# Side-chain changes in a nanobody directed at the chaperone SecB

Target, the protein-export chaperone SecB from Caulobacteraceae: MDVRPEVDMGVEMNAKGRPDGLFEVDLKLSVKATNPEGPVFNIELVYGGLFQLANVPQHMVEPTLLVECPRYLFPFARRIVADVTADGGFFPPFMVEPIDFAALYMSQKASGAIGETAGQA

Starting nanobody: QVQLQESGGGLVQPGGSLRLSCIASGRIDSDIVMGWFRQVPGKERTFVSGITDPDLPPYYVNSVKGRFTISRDRAKNTVYLQMNSLKPEDTAVYYCAAFDLYTNEFYWGQGTQVTVSS

Predicted starting complex, target first:
Amino acid sequence: MDVRPEVDMGVEMNAKGRPDGLFEVDLKLSVKATNPEGPVFNIELVYGGLFQLANVPQHMVEPTLLVECPRYLFPFARRIVADVTADGGFFPPFMVEPIDFAALYMSQKASGAIGETAGQA
Amino acid sequence: QVQLQESGGGLVQPGGSLRLSCIASGRIDSDIVMGWFRQVPGKERTFVSGITDPDLPPYYVNSVKGRFTISRDRAKNTVYLQMNSLKPEDTAVYYCAAFDLYTNEFYWGQGTQVTVSS
Repeated sequence: MDVRPEVDMGVEMNAKGRPDGLFEVDLKLSVKATNPEGPVFNIELVYGGLFQLANVPQHMVEPTLLVECPRYLFPFARRIVADVTADGGFFPPFMVEPIDFAALYMSQKASGAIGETAGQA
Repeated sequence: QVQLQESGGGLVQPGGSLRLSCIASGRIDSDIVMGWFRQVPGKERTFVSGITDPDLPPYYVNSVKGRFTISRDRAKNTVYLQMNSLKPEDTAVYYCAAFDLYTNEFYWGQGTQVTVSS
């Protein structure tokens, strides 16, 4: 039986610099599964990593943190969601679909600064 | 430099379909994100859909998910937006966009009008 409940998923990325020059990058996944009788599960996961950027020009810092870094975090976040849903007795476990972080970044970039202010994150 | 030209807009009844096309010229590397935005007069231009590489699923704003499909023909340097189950709130000027991740720059087409009304 491979049929799943209806699923609504949200994705958010955040990054912040540290005084030691490293960057904290968080990938937030929100997964809400429902069926006609009501909620089945609701997962809110924040999976973070610590990243060092070497030889990255200033204008590339934001895309590196919000596109490249989340790509490294995603497999681990996906596994956690699958493990948690399996432990909760859901079969098959929920596997988050791959995410195009570049397209997501494009969407967030333009929404905050329509037309030209490409530097805002 | 990237130049973009949209086509395929028009007038359609609610529930109808349209297919937008965007031909890109200039150097389009696989690292360029292609996408569609739309703008209602008096409001900000908003994201509709984006696609980078066919290895990844495209990204859609929630309001069009399941109704719109973006696709890319690399041989023709063309991006398409198949719009099904159109609603009056989809009425807007649709802009093709290219976003260069490495220069952090947007390139825009001139726009094509889509009108959904009885």

The starting nanobody lay against a target helix running through Ala102, Ala103, Tyr105, Met106, Lys109 and Ala110. Its CDR2 reached the preceding target loop at Pro98 and Asp100, while CDR3 extended to target His59 and Met60.

All structures and effects described here came from a prediction model, and real binding may differ. Each step changed the incumbent, the best design up to that point. Changed residues are always the binder's, and numbering is sequential along each chain rather than by an antibody scheme.

## Step 1: Gly35 to Leu, Pro57 to Ser, Phe106 to Ala

Gly35 grazed target Met106, Pro57 rested on target Pro98, and Phe106 covered target Met106, Lys109 and Ala110. The modelled interaction became much weaker, and no reliable pose emerged. Losing the aromatic ring or crowding position 35 could each have contributed.

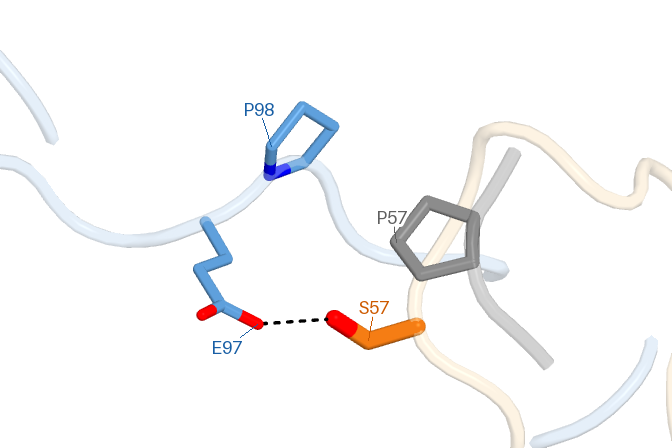
Pro57 to Ser near target Glu97 and Pro98, with the old side chain gray, the new one orange and target residues blue. These views use one predicted model apiece and draw its polar contacts as dashes; the discussion ignores those that don't recur across predictions.

## Step 2: Pro57 to Trp, Phe99 to Val, Leu101 to Ser

Pro57 contacted target Pro98, Phe99 lay across target Tyr105, Met106 and Lys109, and Leu101 also met Tyr105. These changes were predicted to impair binding severely. The binder's placement became uncertain, perhaps because the smaller CDR3 side chains left the helix poorly covered.

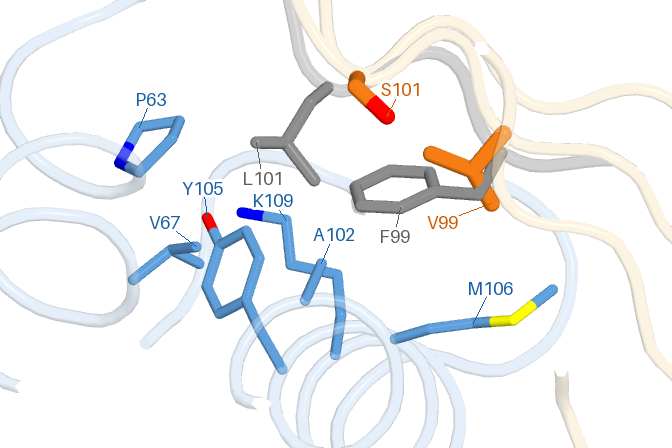
Phe99 to Val and Leu101 to Ser, overlaid on the incumbent's pose, near target Tyr105, Met106 and Lys109.

## Step 3: Gly50 to Asp, Tyr102 to Asp, Asn104 to Asp

Gly50 brushed target Ala103, and Asn104 brushed target His59, Tyr105 and Lys109. Tyr102 packed against target Met60 and hydrogen-bonded through its backbone to His59. The set was computed to be highly unfavorable and gave no dependable pose. Burying a carboxylate is costly, which may have mattered at position 50.

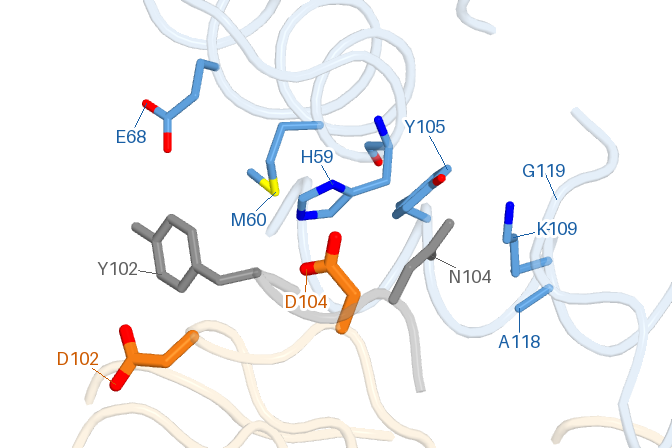
Asn104 to Asp and Tyr102 to Asp, overlaid on the incumbent's pose, near target His59, Met60 and Lys109.

## Step 4: Gly35 to Trp, Phe99 to Tyr, Leu101 to Tyr

Gly35 and Phe99 bordered target Met106, while Phe99 and Leu101 shared target Tyr105. The modelled interface deteriorated sharply, leaving no credible arrangement. Every change added bulk, possibly more than the space beside the helix allowed.

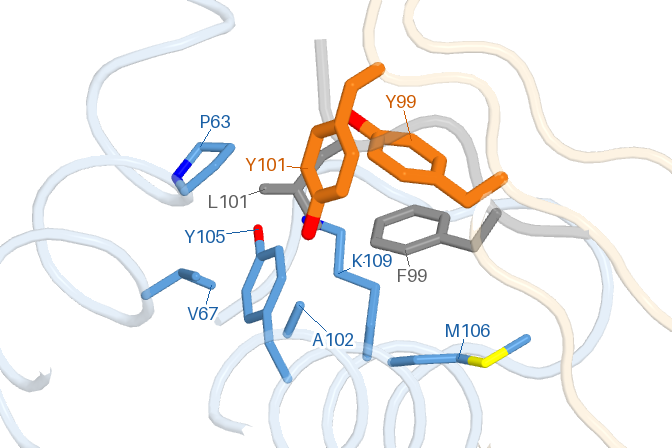
Leu101 to Tyr and Phe99 to Tyr, overlaid on the incumbent's pose, near target Tyr105 and Met106.

## Step 5: Gly50 to His, Phe99 to Leu, Leu101 to Asp

Gly50 sat near target Ala103, and Phe99 and Leu101 formed a nonpolar patch against target Tyr105. The variant was far inferior by the score and could not be placed with confidence. Charge in that patch and bulk at position 50 were both plausible causes.

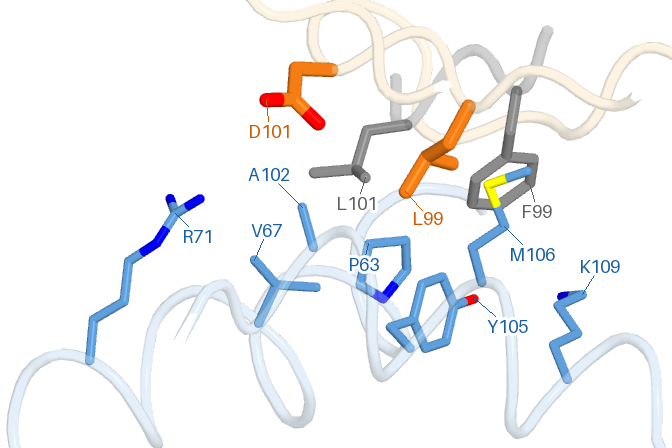
Phe99 to Leu and Leu101 to Asp near target Val67, Tyr105 and Met106.

## Step 6: Tyr59 to Phe, Ala97 to Pro, Tyr102 to Ser

Tyr59 contacted target Leu104 and Ser107, Ala97 skimmed target Met106, and Tyr102 engaged target His59 and Met60. Predicted binding was essentially unchanged, so the incumbent stayed.

In a shifted pose, Phe59 met target Ile99, Ala103 and Leu104. Pro97 had no stable contact, Ser102 only grazed Met60, and binder Pro57 left target Pro98. Binder Asn104 gained a hydrogen bond to the target His59 backbone and packing on target Pro63, which may have offset the losses.

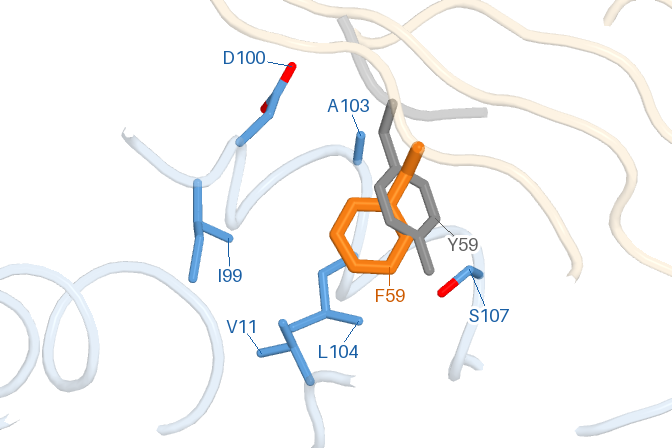
Tyr59 to Phe near target Ile99, Ala103, Leu104 and Ser107.

## Step 7: Leu56 to Lys, Phe99 to Val, Phe106 to Tyr

Leu56 leaned on target Asp100, and both phenylalanines contacted target Met106 and Lys109. The modelled interaction weakened greatly, with no trustworthy pose. Any attraction between Lys56 and Asp100 was apparently too little to compensate for the other changes.

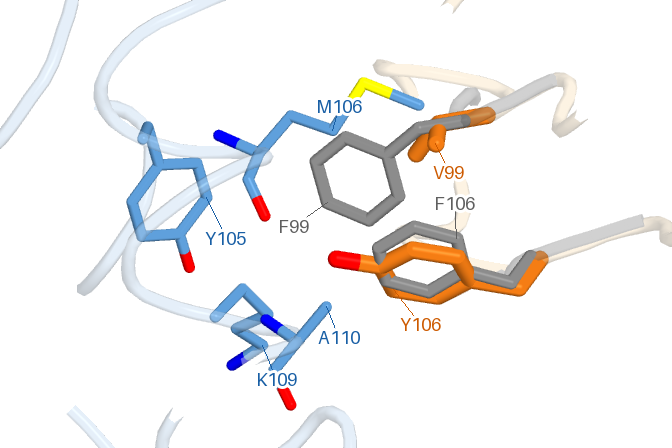
Phe106 to Tyr and Phe99 to Val, overlaid on the incumbent's pose, near target Met106, Lys109 and Ala110.

## Step 8: Gly35 to Arg, Ile51 to Gly, Asn104 to Tyr

All three lay close to the target but touched it only lightly: Gly35 at Met106, Ile51 at Asp100 and Ala103, and Asn104 at His59, Tyr105 and Lys109. The combination was computed to be strongly unfavorable, and the pose was unresolved. Arginine may have crowded the helix, or Gly51 may have loosened CDR2.

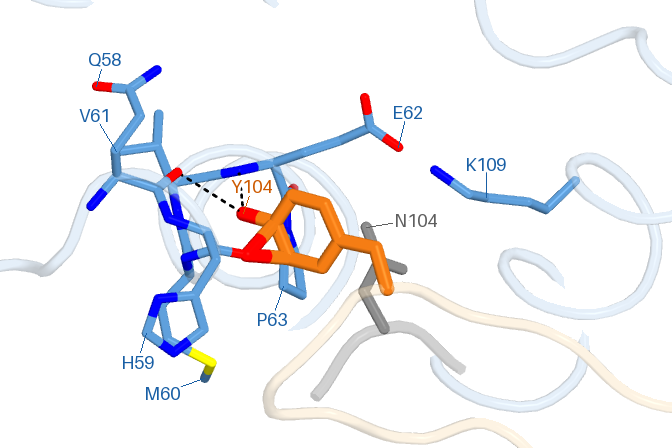
Asn104 to Tyr near target His59, Pro63 and Lys109.

## Step 9: Phe99 to Trp, Tyr102 to Leu, Asn104 to Ser

Phe99 covered target Tyr105, Met106 and Lys109, Tyr102 held target His59 and Met60, and Asn104 made only glancing contacts. The result was inferior by the score.

The pose moved, with Trp99 reaching target Pro63 and Ala102 and keeping Tyr105 and Met106, but losing Lys109. Leu102 and Ser104 scarcely engaged His59 and Met60. The larger ring probably did not make up for this looser hold.

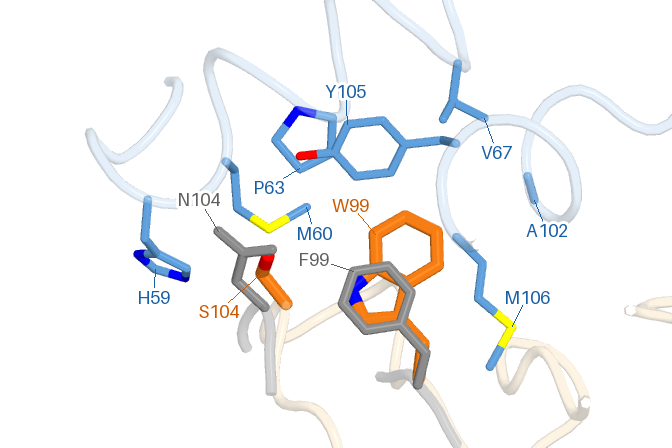
Phe99 to Trp and Asn104 to Ser near target His59, Pro63, Tyr105 and Met106.

## Step 10: Gly35 to Arg, Leu56 to Phe

Gly35 lay beside target Met106, and Leu56 against target Asp100. The pair was predicted to impair binding heavily and yielded no reliable complex. As in earlier steps, position 35 may have lacked room for a side chain, although it was not changed alone.

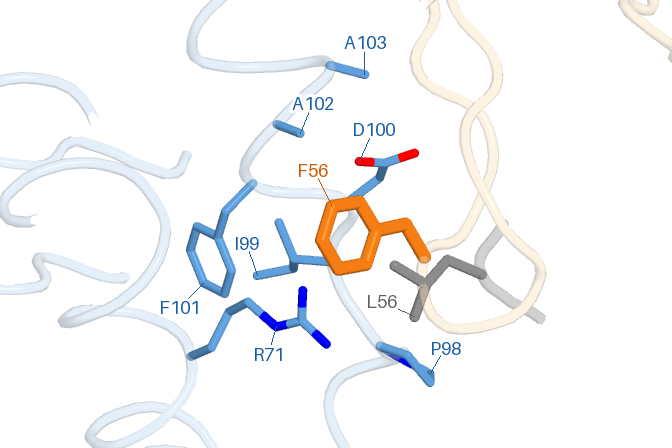
Leu56 to Phe, overlaid on the incumbent's pose, near target Pro98 and Asp100.

## Step 11: Gly50 to Asn, Leu56 to Ile, Phe99 to Glu

Gly50 grazed target Ala103, Leu56 met target Asp100, and Phe99 spanned target Tyr105, Met106 and Lys109. The modelled interface deteriorated and its geometry became uncertain. Glutamate could in principle pair with Lys109, but seemed a poor substitute for a ring against nonpolar surface.

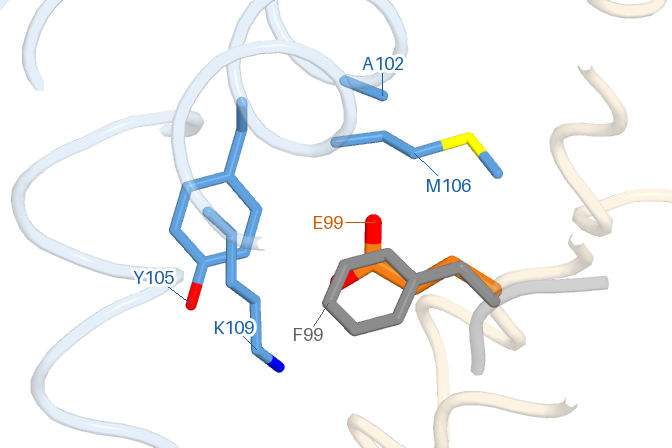
Phe99 to Glu near target Tyr105, Met106 and Lys109.

## Step 12: Gly35 to Lys, Leu101 to Tyr, Phe106 to Tyr

Gly35 and Phe106 adjoined target Met106, and Leu101 contacted target Tyr105. The modelled interaction was far weaker, without a convincing pose. A charge and two hydroxyls may have been hard to accommodate on this largely nonpolar face.

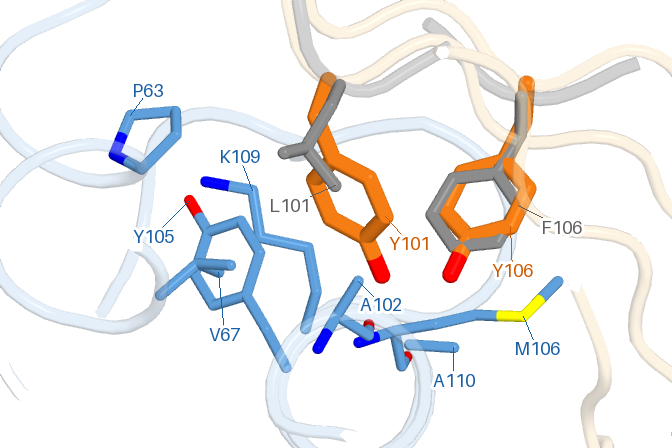
Leu101 to Tyr and Phe106 to Tyr, overlaid on the incumbent's pose, near target Tyr105, Met106 and Ala110.

## Step 13: Thr52 to Ser, Leu101 to Met

Thr52 hydrogen-bonded to target Asp100 through its backbone and side chain and packed against target Ala102. Leu101 touched only target Tyr105. The changes were predicted to improve binding, and the variant became the incumbent.

Ser52 kept the hydrogen bonds but gave up Ala102. Met101 reached target Pro63, Val67 and Ala102 as well as Tyr105, and binder Tyr102 also gained Pro63. The long, flexible methionine probably filled the nonpolar space between the target helices better, though its effect was not isolated.

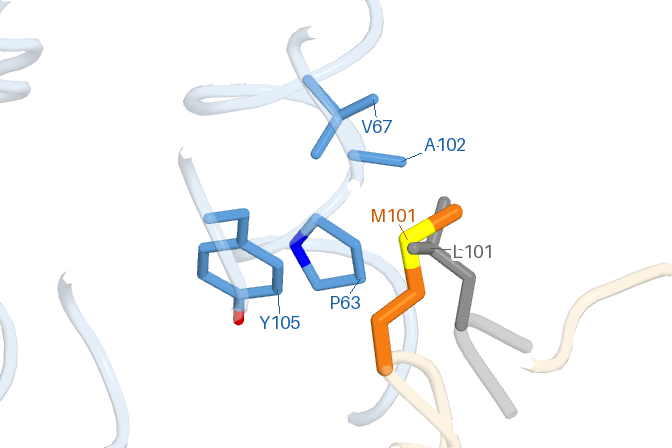
Leu101 to Met near target Pro63, Val67, Ala102 and Tyr105.

## Step 14: Tyr59 to Leu, Tyr102 to Phe, Asn104 to Gln

In the new incumbent, Tyr59 contacted target Ala103 and Leu104, Tyr102 contacted target Met60 and Pro63, and Asn104 skimmed target Lys109. The modelled interface improved, and all three changes were carried forward.

Leu59 preserved its predecessor's contacts, while Phe102 kept only Met60. Gln104 hydrogen-bonded to the target His59 backbone and packed against target Pro63, Tyr105 and Lys109. Binder Phe47 gained target Met106, and Met101 lost Pro63. Glutamine's extra reach was a likely contributor.

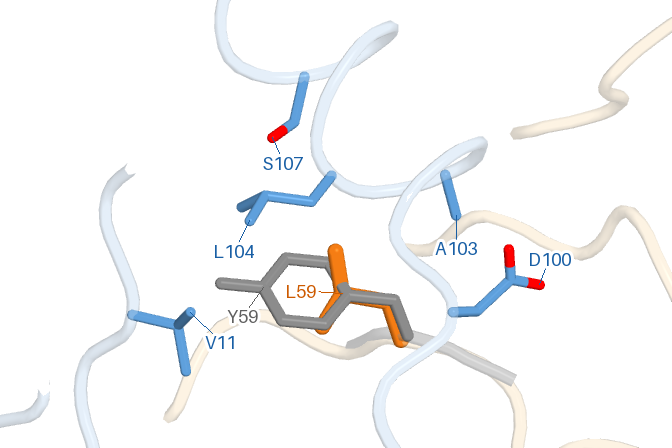
Tyr59 to Leu near target Ala103, Leu104 and Ser107.

## Step 15: Asp31 to Ser, Leu56 to Gly, Pro57 to Thr

Asp31 had no persistent target contact, Leu56 rested on target Asp100, and Pro57 on target Pro98. The variant was superior by the score and replaced the incumbent.

Thr57 retained Pro98, neither Ser31 nor Gly56 held a steady contact, and binder Phe47 lost target Met106. These contacts did not explain the gain, although a more flexible CDR2 may have helped.

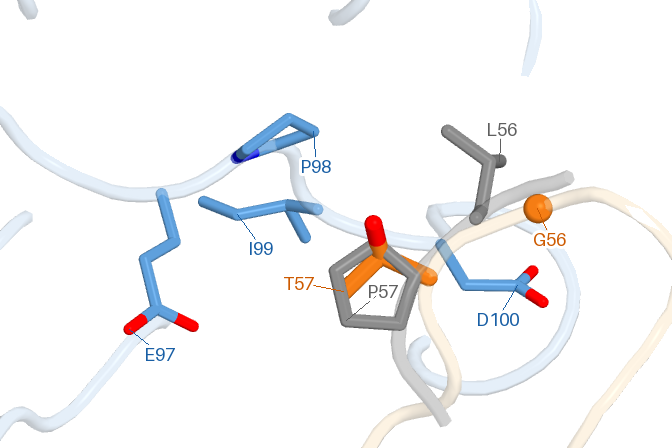
Pro57 to Thr and Leu56 to Gly near target Pro98 and Asp100.

## Step 16: Met101 to Leu, Phe102 to Glu, Gln104 to Asp

Met101 contacted target Val67, Ala102 and Tyr105, and Phe102 contacted target Met60. Gln104 bonded to the target His59 backbone and lay against target Lys109. The modelled interaction was about as strong as before, and the changes were not kept.

Leu101 reached only Tyr105, while Glu102 still packed against Met60. Asp104 lost the His59 bond but formed a salt bridge with Lys109, which possibly balanced the losses.

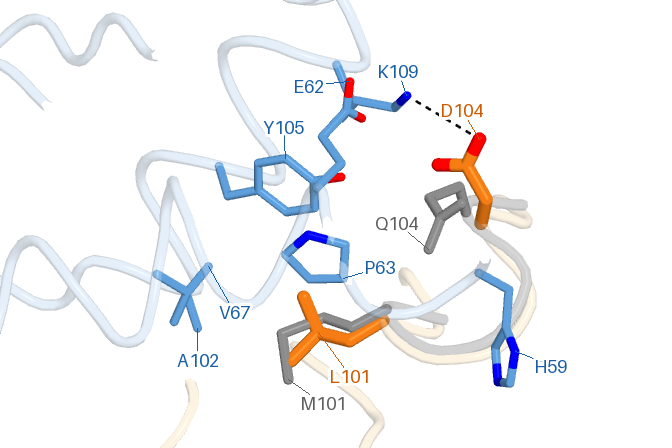
Met101 to Leu and Gln104 to Asp near target His59, Val67, Tyr105 and Lys109.

## Step 17: Gly35 to Pro, Leu59 to Phe, Phe102 to Leu

Gly35 brushed target Met106, Leu59 contacted target Ala103 and Leu104, and Phe102 met target Met60. The set was computed to be very unfavorable, with no dependable pose. Phe59 and Leu102 had each appeared in variants that kept a pose, so suspicion fell on Pro35, which could distort its strand.

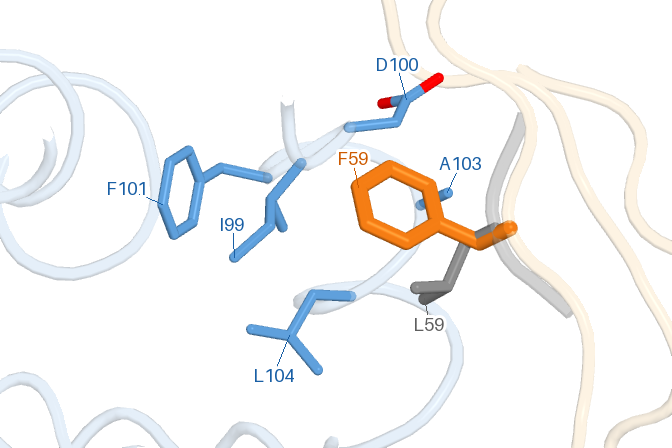
Leu59 to Phe, overlaid on the incumbent's pose, near target Ala103 and Leu104.

## The best design and what the target favors

The best design combined the changes from steps 13, 14 and 15: QVQLQESGGGLVQPGGSLRLSCIASGRIDSSIVMGWFRQVPGKERTFVSGISDPDGTPLYVNSVKGRFTISRDRAKNTVYLQMNSLKPEDTAVYYCAAFDMFTQEFYWGQGTQVTVSS

It was far superior to the start by the score, and its interface was predicted with confidence. The unchanged binder Asn62 also packed against target Asp8 and hydrogen-bonded to the target Met9 backbone.

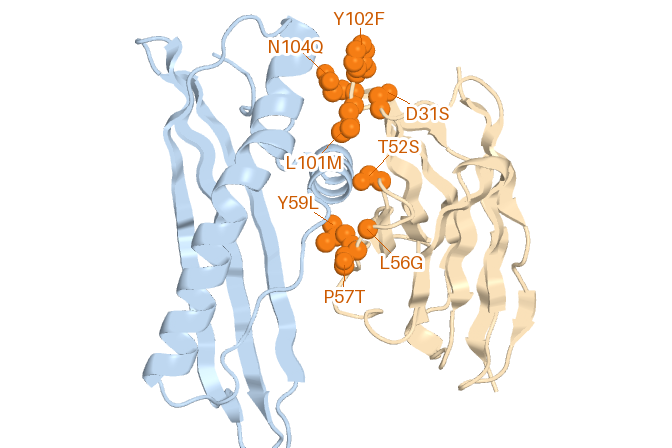
The final complex, with the target pale blue, the binder pale orange and side chains that differ from the start as orange spheres.

The predictions favored nonpolar cover for the target helix from Ala102 to Ala110, centered on Met106. Binder Val33, Phe37, Phe47, Leu59, Phe99 and Phe106 supplied it, and the flexible Met101 extended it to target Val67. At the edges, they favored a small hydroxyl side chain at binder position 52 for target Asp100, and Gln104 for the target His59 backbone. Asp104, paired with target Lys109, appeared a workable alternative. Binder position 102 was more permissive, with serine or glutamate present in variants that matched their incumbents.

The predictions argued against replacing binder Gly35, Gly50, Phe99 or Phe106, and against polar or aromatic residues at position 101. Every variant with such a change fared worse, but each carried other changes too, so these cautions remain inferences.